A nanobody against a prophage protein, edit by edit

A lone tyrosine sits on a loop between two helices of our target, a prophage protein from Enterobacteriaceae. It marks one end of a site where leucines and isoleucines lie among charged side chains, and the binder is a nanobody that reaches across this surface. Every structure here is predicted, and each verdict on binding is computed from those models rather than measured.

Target: MSQEITLQQAAERAHQIEVICALAEDYPGMMTDSESGAIIGLLKRLSGEVCVFLSDEQERRTLISNEKKCGGVHHVQ

Starting nanobody: QVQLQESGGGLVQPGGSLRLSCAASGDVGSIVLMGWYRQSPGKQRELVATILFNGATKHVYSVKGRFTISRENAKNAWYLQMNSLKPEDTGVYYCHALSLDAEDSWGQGTQVTVSS

The two are predicted to dock like this:
């Protein structure tokens, strides 16, 4: 079960993604298939957490904007 | 699950050296990225240096040439050699591991104080 992450944690995940990519890019040799798979899988999971955080934040801002435009009247359940 | 134990912090004069150690236990085979963060009073914690499971390392600009991260695979441990210490290096240093499933593990923190 994944838990909602904080803004600080999302920023840390984004930084971790950048660092992993930089380390992999600068590696002078060839990674094995197993090493490459582990890195790609980790990047997928980290970026997934960042994407969920950002999607949730966009939804929150959209809901706030719609409330302001509609004068706070809502009939959606 | 990965558990981390730090050691090696202390009080040191400017220009001095310290060596931090981090020993990992538990699901150590899942660790992809290892590293050190630090947190100065009143600031958020920040990355200091990191090492990928293949041995590649990265240090933040403020510590390049002074700090060196290394790993000892046989002991599931990594180290931070800190030379030419400055008062601005004062803070709590945390070892960190990032696993295949994107789960963070953090040590308890070890205090490093650089003062004359």
């Amino acid at each position: 079960m994944s838990q909602e992450i904080t803004l600080q944690q999302a920023a840390e995940r984004a930084h971790q993604i950048e660092v992993i990519c930089a380390l992999a890019e600068d590696y002078p040799g060839m990674m094995t298939d197993s090493e490459s798979g582990a890195i790609i899988g980790l990047l997928k999971r980290l970026s997934g957490e960042v994407c969920v955080f950002l999607s949730d934040e966009q939804e929150r801002r959209t809901l706030i904007s719609n409330e302001k435009k509609c004068g706070g009247v809502h009939h959606v359940q | 699950q990965v558990q981390l134990q730090e050691s090696g912090g202390g009080l040191v004069q400017p220009g001095g050296s310290l060596r931090l150690s981090c020993a990992a236990s538990g699901d150590v085979g899942s660790i992809v990225l290892m590293g050190w963060y630090r947190q100065s009073p009143g600031k958020q914690r920040e990355l200091v240096a990191t090492i990928l499971f293949n041995g590649a390392t990265k240090h933040v600009y403020s510590v390049k040439g002074r700090f060196t991260i290394s790993r000892e695979n046989a002991k599931n441990a990594w180290y931070l050699q800190m030379n030419s210490l400055k008062p601005e290096d004062t803070g709590v240093y945390y070892c960190h591991a990032l696993s295949l499933d994107a789960e963070d593990s953090w040590g308890q923190g070890t205090q490093v104080t650089v003062s004359s």

Residues are numbered sequentially along each chain, without an antibody scheme. Edits are always in the binder, and each mutant is made from and compared with the parent, the best design so far.

What happens with K58G/L98I? In CDR2, K58 lies against the target's L23, while L98 in CDR3 touches its Q16, L42 and L46. The mutant ranks worse. G58 hardly reaches L23, I98 loses L46, and the binder's R45 gives up its salt bridge to the target's E12. Less nonpolar cover is a plausible cause, though either edit could be responsible.

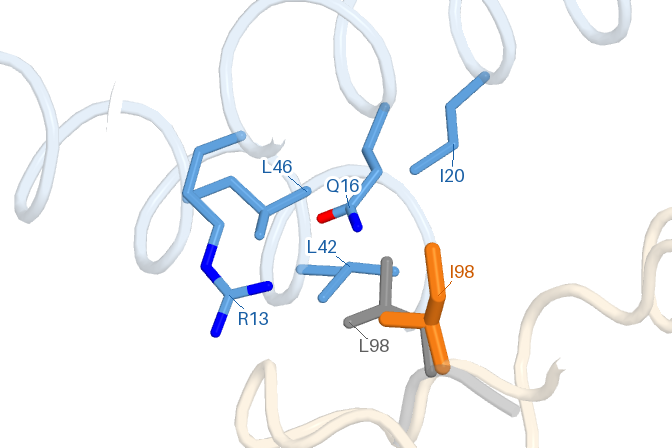
L98I near the target's Q16, L42 and L46, with the old side chain gray, the new one orange and target residues blue. Each close-up shows one of several predicted models, with close polar atoms joined by dashes; the description keeps to bonds found in a majority of the models.

How does F53W fare, enlarging a CDR2 ring that rests on the target's E35, A38 and I39? It is a poorer predicted binder. Tryptophan keeps E35 and I39 but loses A38, which suggests that the larger ring sits less comfortably against this helix.

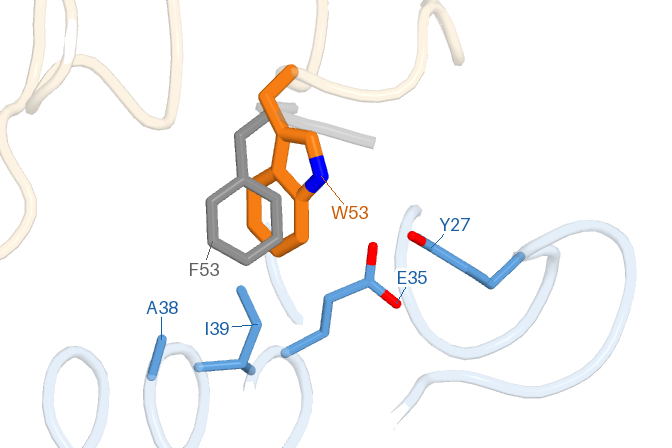
F53W beside the target's Y27, E35, A38 and I39.

What about L52Y/N54Y/K58G/L100M? Binder residues L52 and K58 touch the target's L23, N54 meets its Y27, and L100 rests on A38 while hydrogen bonding through the backbone to the target's R45. The modelled interaction gets weaker. Y52 and Y54 turn to I39 and E35, G58 has no steady partner, and M100 keeps only the backbone bond. The binder gains contacts through Y61 and H96 but loses some through V32 and F53, so the tyrosines may be shifting the whole fit.

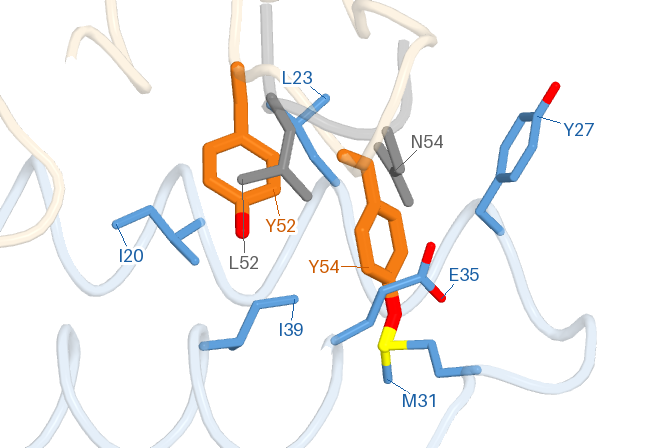
L52Y and N54Y among the target's L23, Y27, E35 and I39.

Back at the ring that touches the target's E35, A38 and I39, what does F53L do? This mutant is a better predicted binder and becomes the parent. Leucine itself keeps only E35, but the binder's V32 now reaches I39, and its L52 adds I20 and A24. The binder's D104 also no longer sits close to the like charge of E12. A smaller side chain probably lets its neighbours settle in, which fits the tryptophan result too.

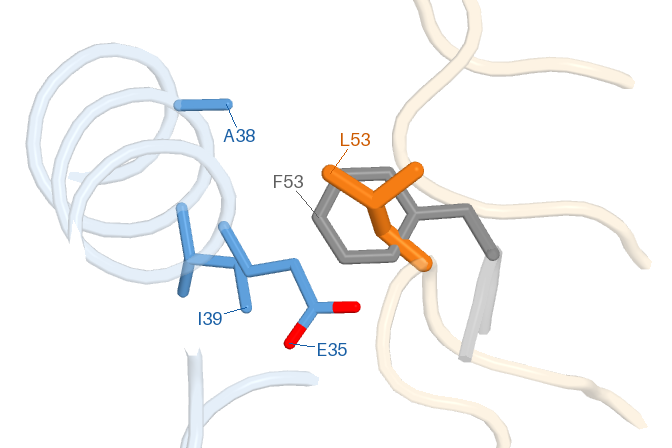
F53L with the target's E35, A38 and I39.

V32 in CDR1 now contacts the target's I39 and L42, so what comes of V32L? It ranks worse. Leucine trades I39 for A38, and despite small gains elsewhere, the binder's L52 loses I20 and its L100 loses A38. The extra carbon seems to disturb a close fit.

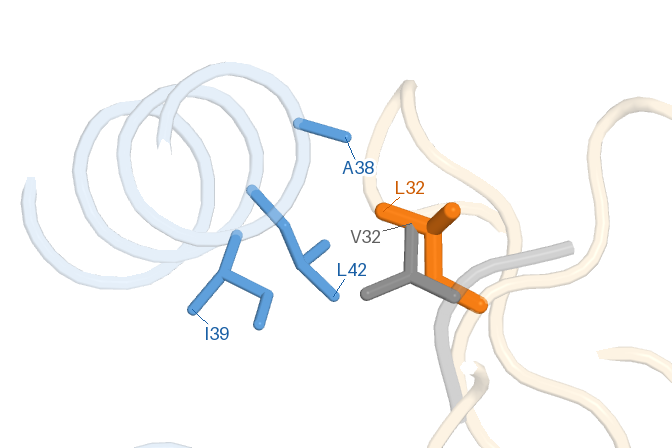
V32L against the target's A38, I39 and L42.

Where does L33F/L52F/L98V/D104P lead? L33 touches the target's I20, L52 its I20, L23, A24 and I39, and L98 its Q16, L42 and L46. D104 forms a salt bridge with R13 and a hydrogen bond with Q16. The result is a far poorer predicted binder, with no reliable placement on the target. Proline cannot make that salt bridge, and three nonpolar contact residues change shape at once, so no single edit can be blamed.

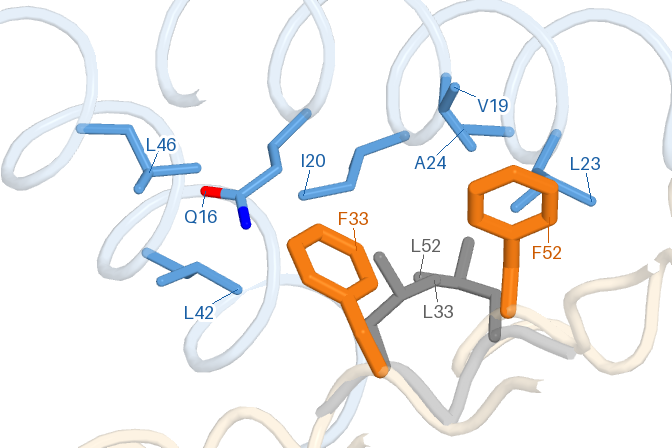
L52F and L33F, laid onto the parent's pose near the target's I20, L23 and A24.

Now take L33V/N54F, where L33 touches the target's I20 and N54 lies against its Y27 and M31. Which way does it go? The modelled interaction gets much weaker. Yet V33 keeps I20, and F54 adds A24, I39 and a backbone hydrogen bond to Y27. Meanwhile the binder's L52 loses A24, and its D104 loses the bond to Q16. The ring may be competing with L52 for space, or valine may fill too little at 33.

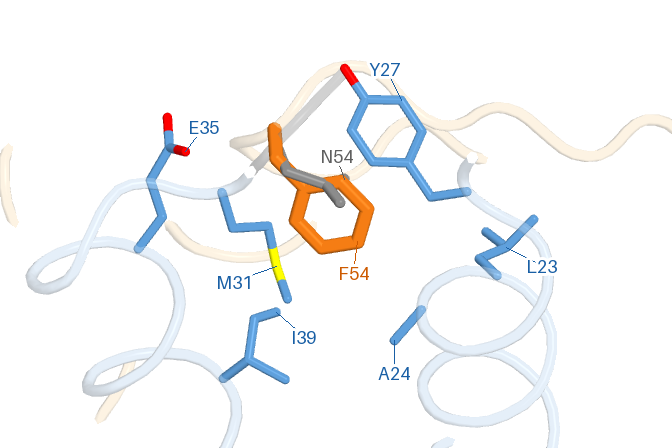
N54F among the target's A24, Y27, M31 and I39.

What is the effect of A56V, at a CDR2 alanine touching the target's L23 and Y27? The mutant ranks far worse. Valine keeps both partners, and the only loss is between the binder's N54 and the target's M31. The contacts do not explain so large a drop.

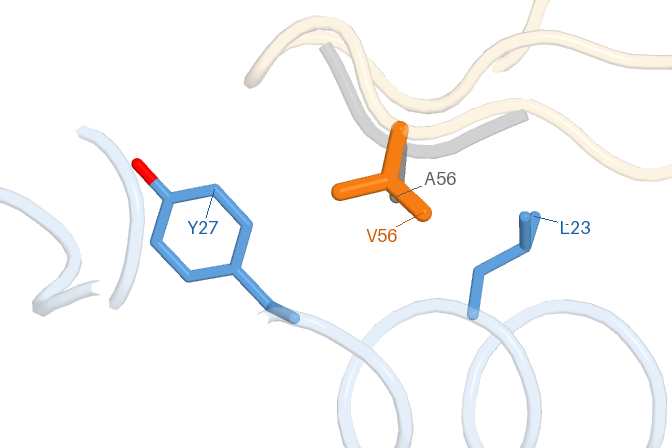
A56V next to the target's L23 and Y27.

And D101S, at a CDR3 aspartate that only grazes the target's R45? The ranking is about the same, and the parent stays. Serine is just as marginal a contact, so the negative charge apparently contributes little here.

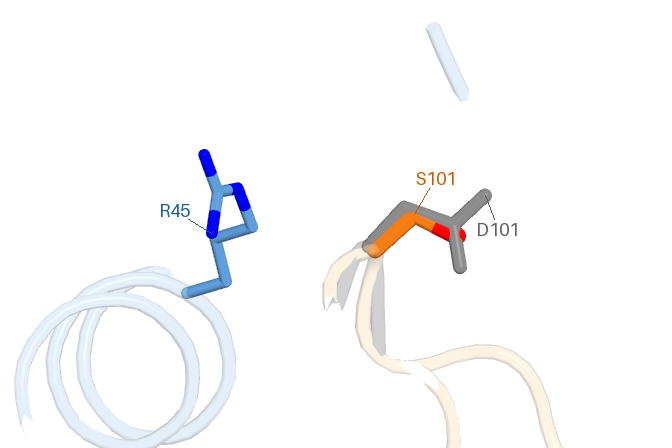
D101S near the target's R45.

What do we get from L33P/L52I/G55N/S99G? L33 contacts the target's I20 and L52 spans I20, L23, A24 and I39, while G55 and S99 merely brush Y27 and L42 respectively. Predicted binding is much weaker. P33 adds L42, but I52 loses I20 and A24, and N55 and G99 remain peripheral. Although new contacts appear elsewhere, the binder's V32 leaves both I39 and L42. Proline may reshape CDR1 while isoleucine covers less surface than leucine, but these effects cannot be separated.

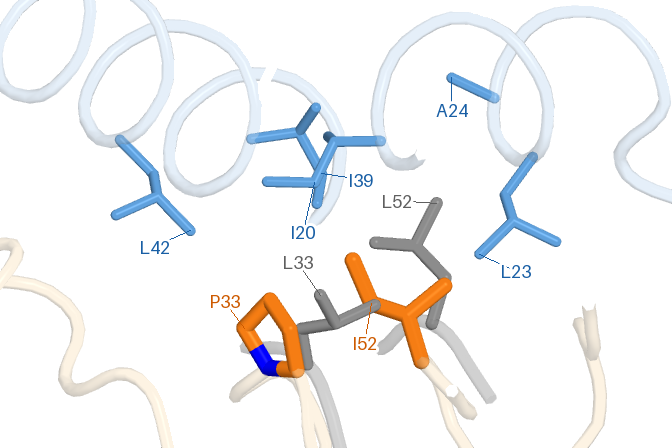
L52I and L33P with the target's I20, L23, A24, I39 and L42.

How does N54G/A56R compare, given that N54 touches the target's Y27 and M31, and A56 its L23 and Y27? It is a poorer predicted binder. The long arginine keeps L23 and Y27 and takes over M31, while glycine only skims E35. The binder's D104 is again close to the target's E12. That repulsion, or a looser CDR2, could account for the decline.

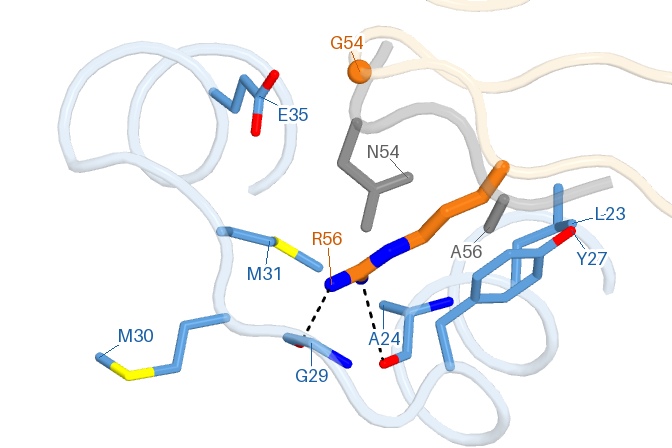
A56R and N54G near the target's L23, Y27, M31 and E35.

What of L52F/L98F/S99N/D101G? The two leucines cover the target's nonpolar patches, L52 around I20 and L23 and L98 around L42 and L46, while S99 and D101 lie at the fringe of L42 and R45. This mutant ranks far worse, and the prediction finds no dependable docking position. Rigid rings may not fit where the leucines do, although the other edits could also alter CDR3.

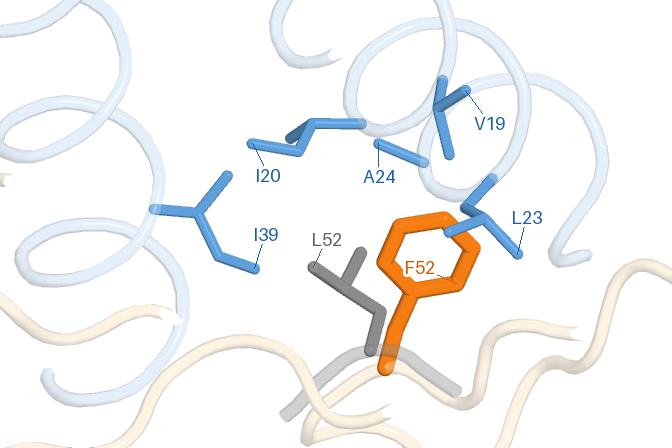
L52F, laid onto the parent's pose beside the target's I20, L23, A24 and I39.

Consider L33F/T50A/A56I/L100E. L33 touches the target's I20, T50 its L23, A56 both L23 and Y27, and L100 its A38. What is the verdict? The modelled interaction gets stronger, and we have a new parent. F33 covers V19 as well as I20, A50 nearly withdraws from the target, I56 keeps Y27, and E100 keeps A38. The binder's Y37 gains a hydrogen bond to Q16 and its Y61 reaches V19, though a few contacts go, including the backbone bond from A102 to R13.

Perhaps the smaller residue at 50 makes room for the ring at 33, but no edit is isolated. Notice that L33F also appeared in a much weaker predicted binder, and that A56V alone ranked far worse, so context seems to matter.

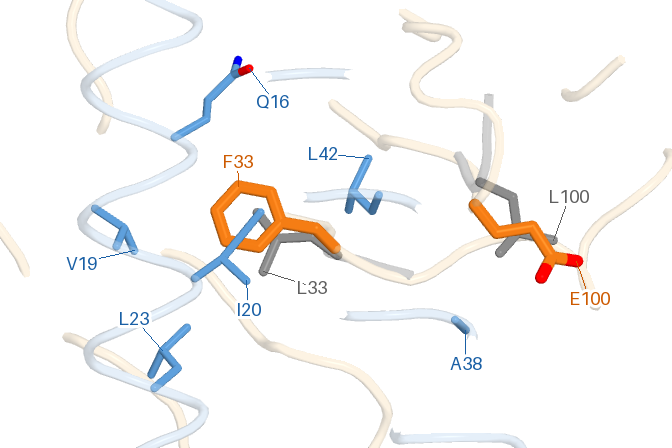
L33F and L100E near the target's V19, I20 and A38.

What follows from G55I, at a CDR2 glycine with no steady target contact? The mutant ranks worse. Isoleucine makes only glancing contact with the target's Y27 and E35. Glycine allows backbone angles that branched residues resist, so the cost may lie in the shape of the loop.

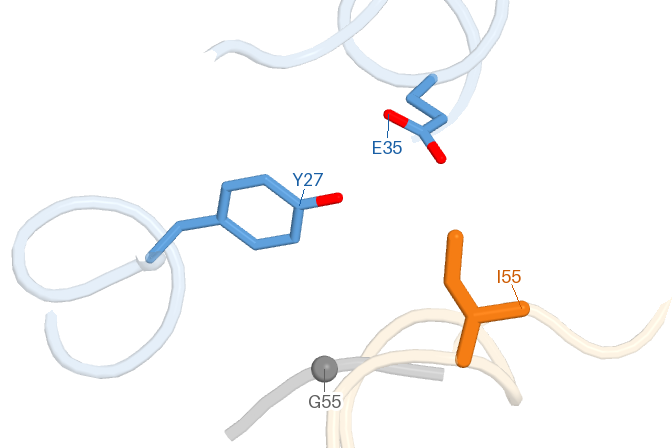
G55I near the target's Y27 and E35, with the parent laid onto the mutant's pose.

Neither M34 in CDR1 nor T57 in CDR2 holds a steady contact with the target. What does M34E/T57E bring? It is a better predicted binder, and both edits carry forward. The glutamates make no steady contact either, but the binder's Y61 gains L23 and its A102 recovers the backbone bond to R13. The benefit looks indirect, and the contacts do not reveal how it arises.

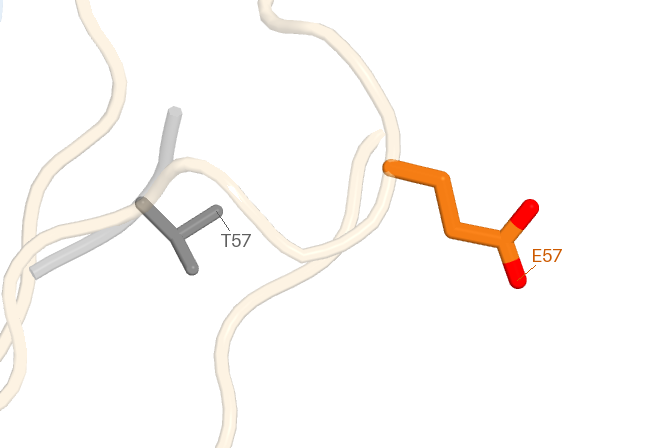
T57E, with the parent laid onto the mutant's pose and no target residue close enough to draw.

What happens under F33G, where the parent's ring lies across the target's Q16, V19 and I20? The modelled interaction gets far weaker, and the nanobody has no convincing position on the target. Because this edit comes alone, it is good evidence that the side chain matters here. Removing it probably leaves a hole in the middle of the interface.

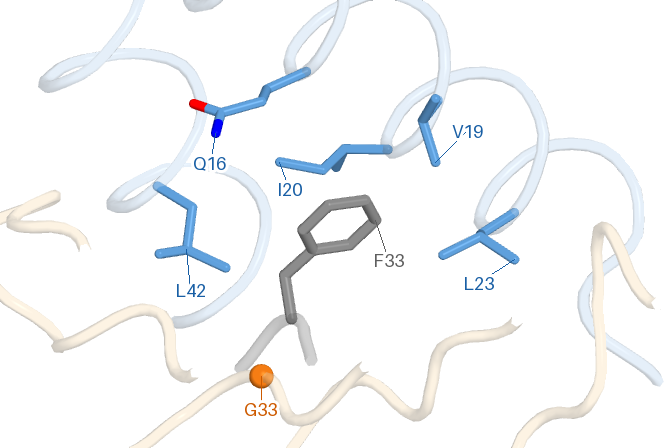
F33G facing the target's Q16, V19 and I20.

And how does V32S/I51Y/L98P/D101L turn out? V32 contacts the target's I39 and L42, and L98 its Q16, L42 and L46, while I51 and D101 just brush L23 and R45 respectively. It is a much poorer predicted binder, and its placement is too uncertain to read contacts from. Serine and proline plausibly strip nonpolar cover from both sides of L42, with proline also constraining CDR3.

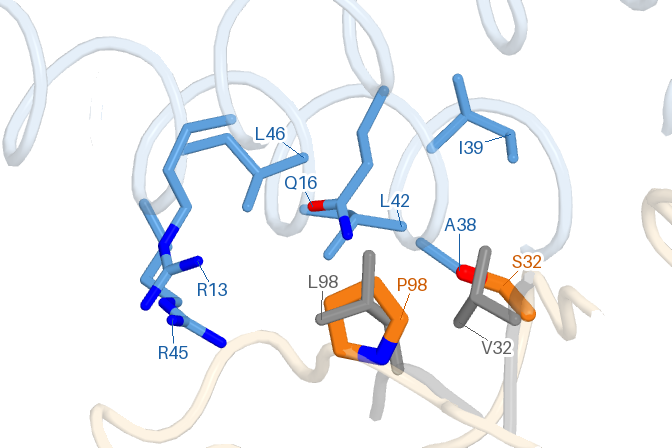
L98P and V32S around the target's Q16, I39, L42 and L46.

The best design overall is therefore the mutant that added M34E/T57E. It carries L33F/M34E/T50A/F53L/A56I/T57E/L100E, ranks far better than the start, and has a confidently predicted interface.

Final nanobody: QVQLQESGGGLVQPGGSLRLSCAASGDVGSIVFEGWYRQSPGKQRELVAAILLNGIEKHVYSVKGRFTISRENAKNAWYLQMNSLKPEDTGVYYCHALSEDAEDSWGQGTQVTVSS

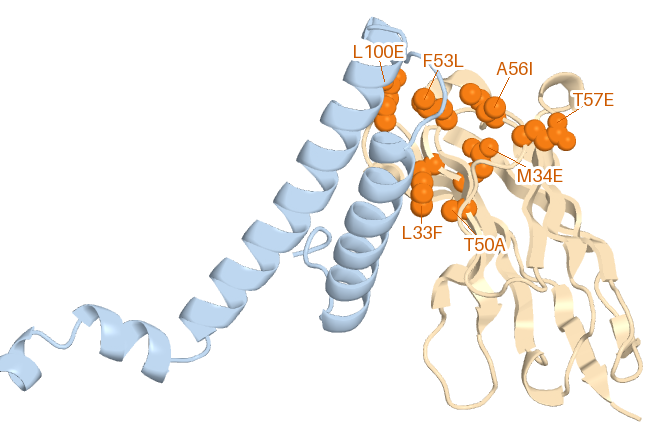
The final complex, with the target pale blue, the binder pale orange and the side chains that differ from the start as orange spheres.

So what does this target want? The predictions favor closely fitted nonpolar side chains on its two helices: the binder's F33 over Q16, V19 and I20, V32 against I39 and L42, L52 across I20, L23, A24 and I39, and L98 on L42 and L46. Near the target's Y27 they favor leucine over an aromatic ring at binder position 53 and glycine at 55, with I56 and H59 also touching the tyrosine. Polar contacts complete the modelled interface: the binder's R45 and D104 pair with the target's E12 and R13, its Y37 bonds to Q16, and its E100 and A102 make backbone bonds to the target's R45 and R13.

The predictions argue against emptying binder position 33 or adding bulk at 32, 53 or 55. Every mutant that replaced L52, N54, K58 or L98 also ranked lower, though always with other edits present. Above all, they favor side chains that leave room for their neighbours over those that simply reach more of the target.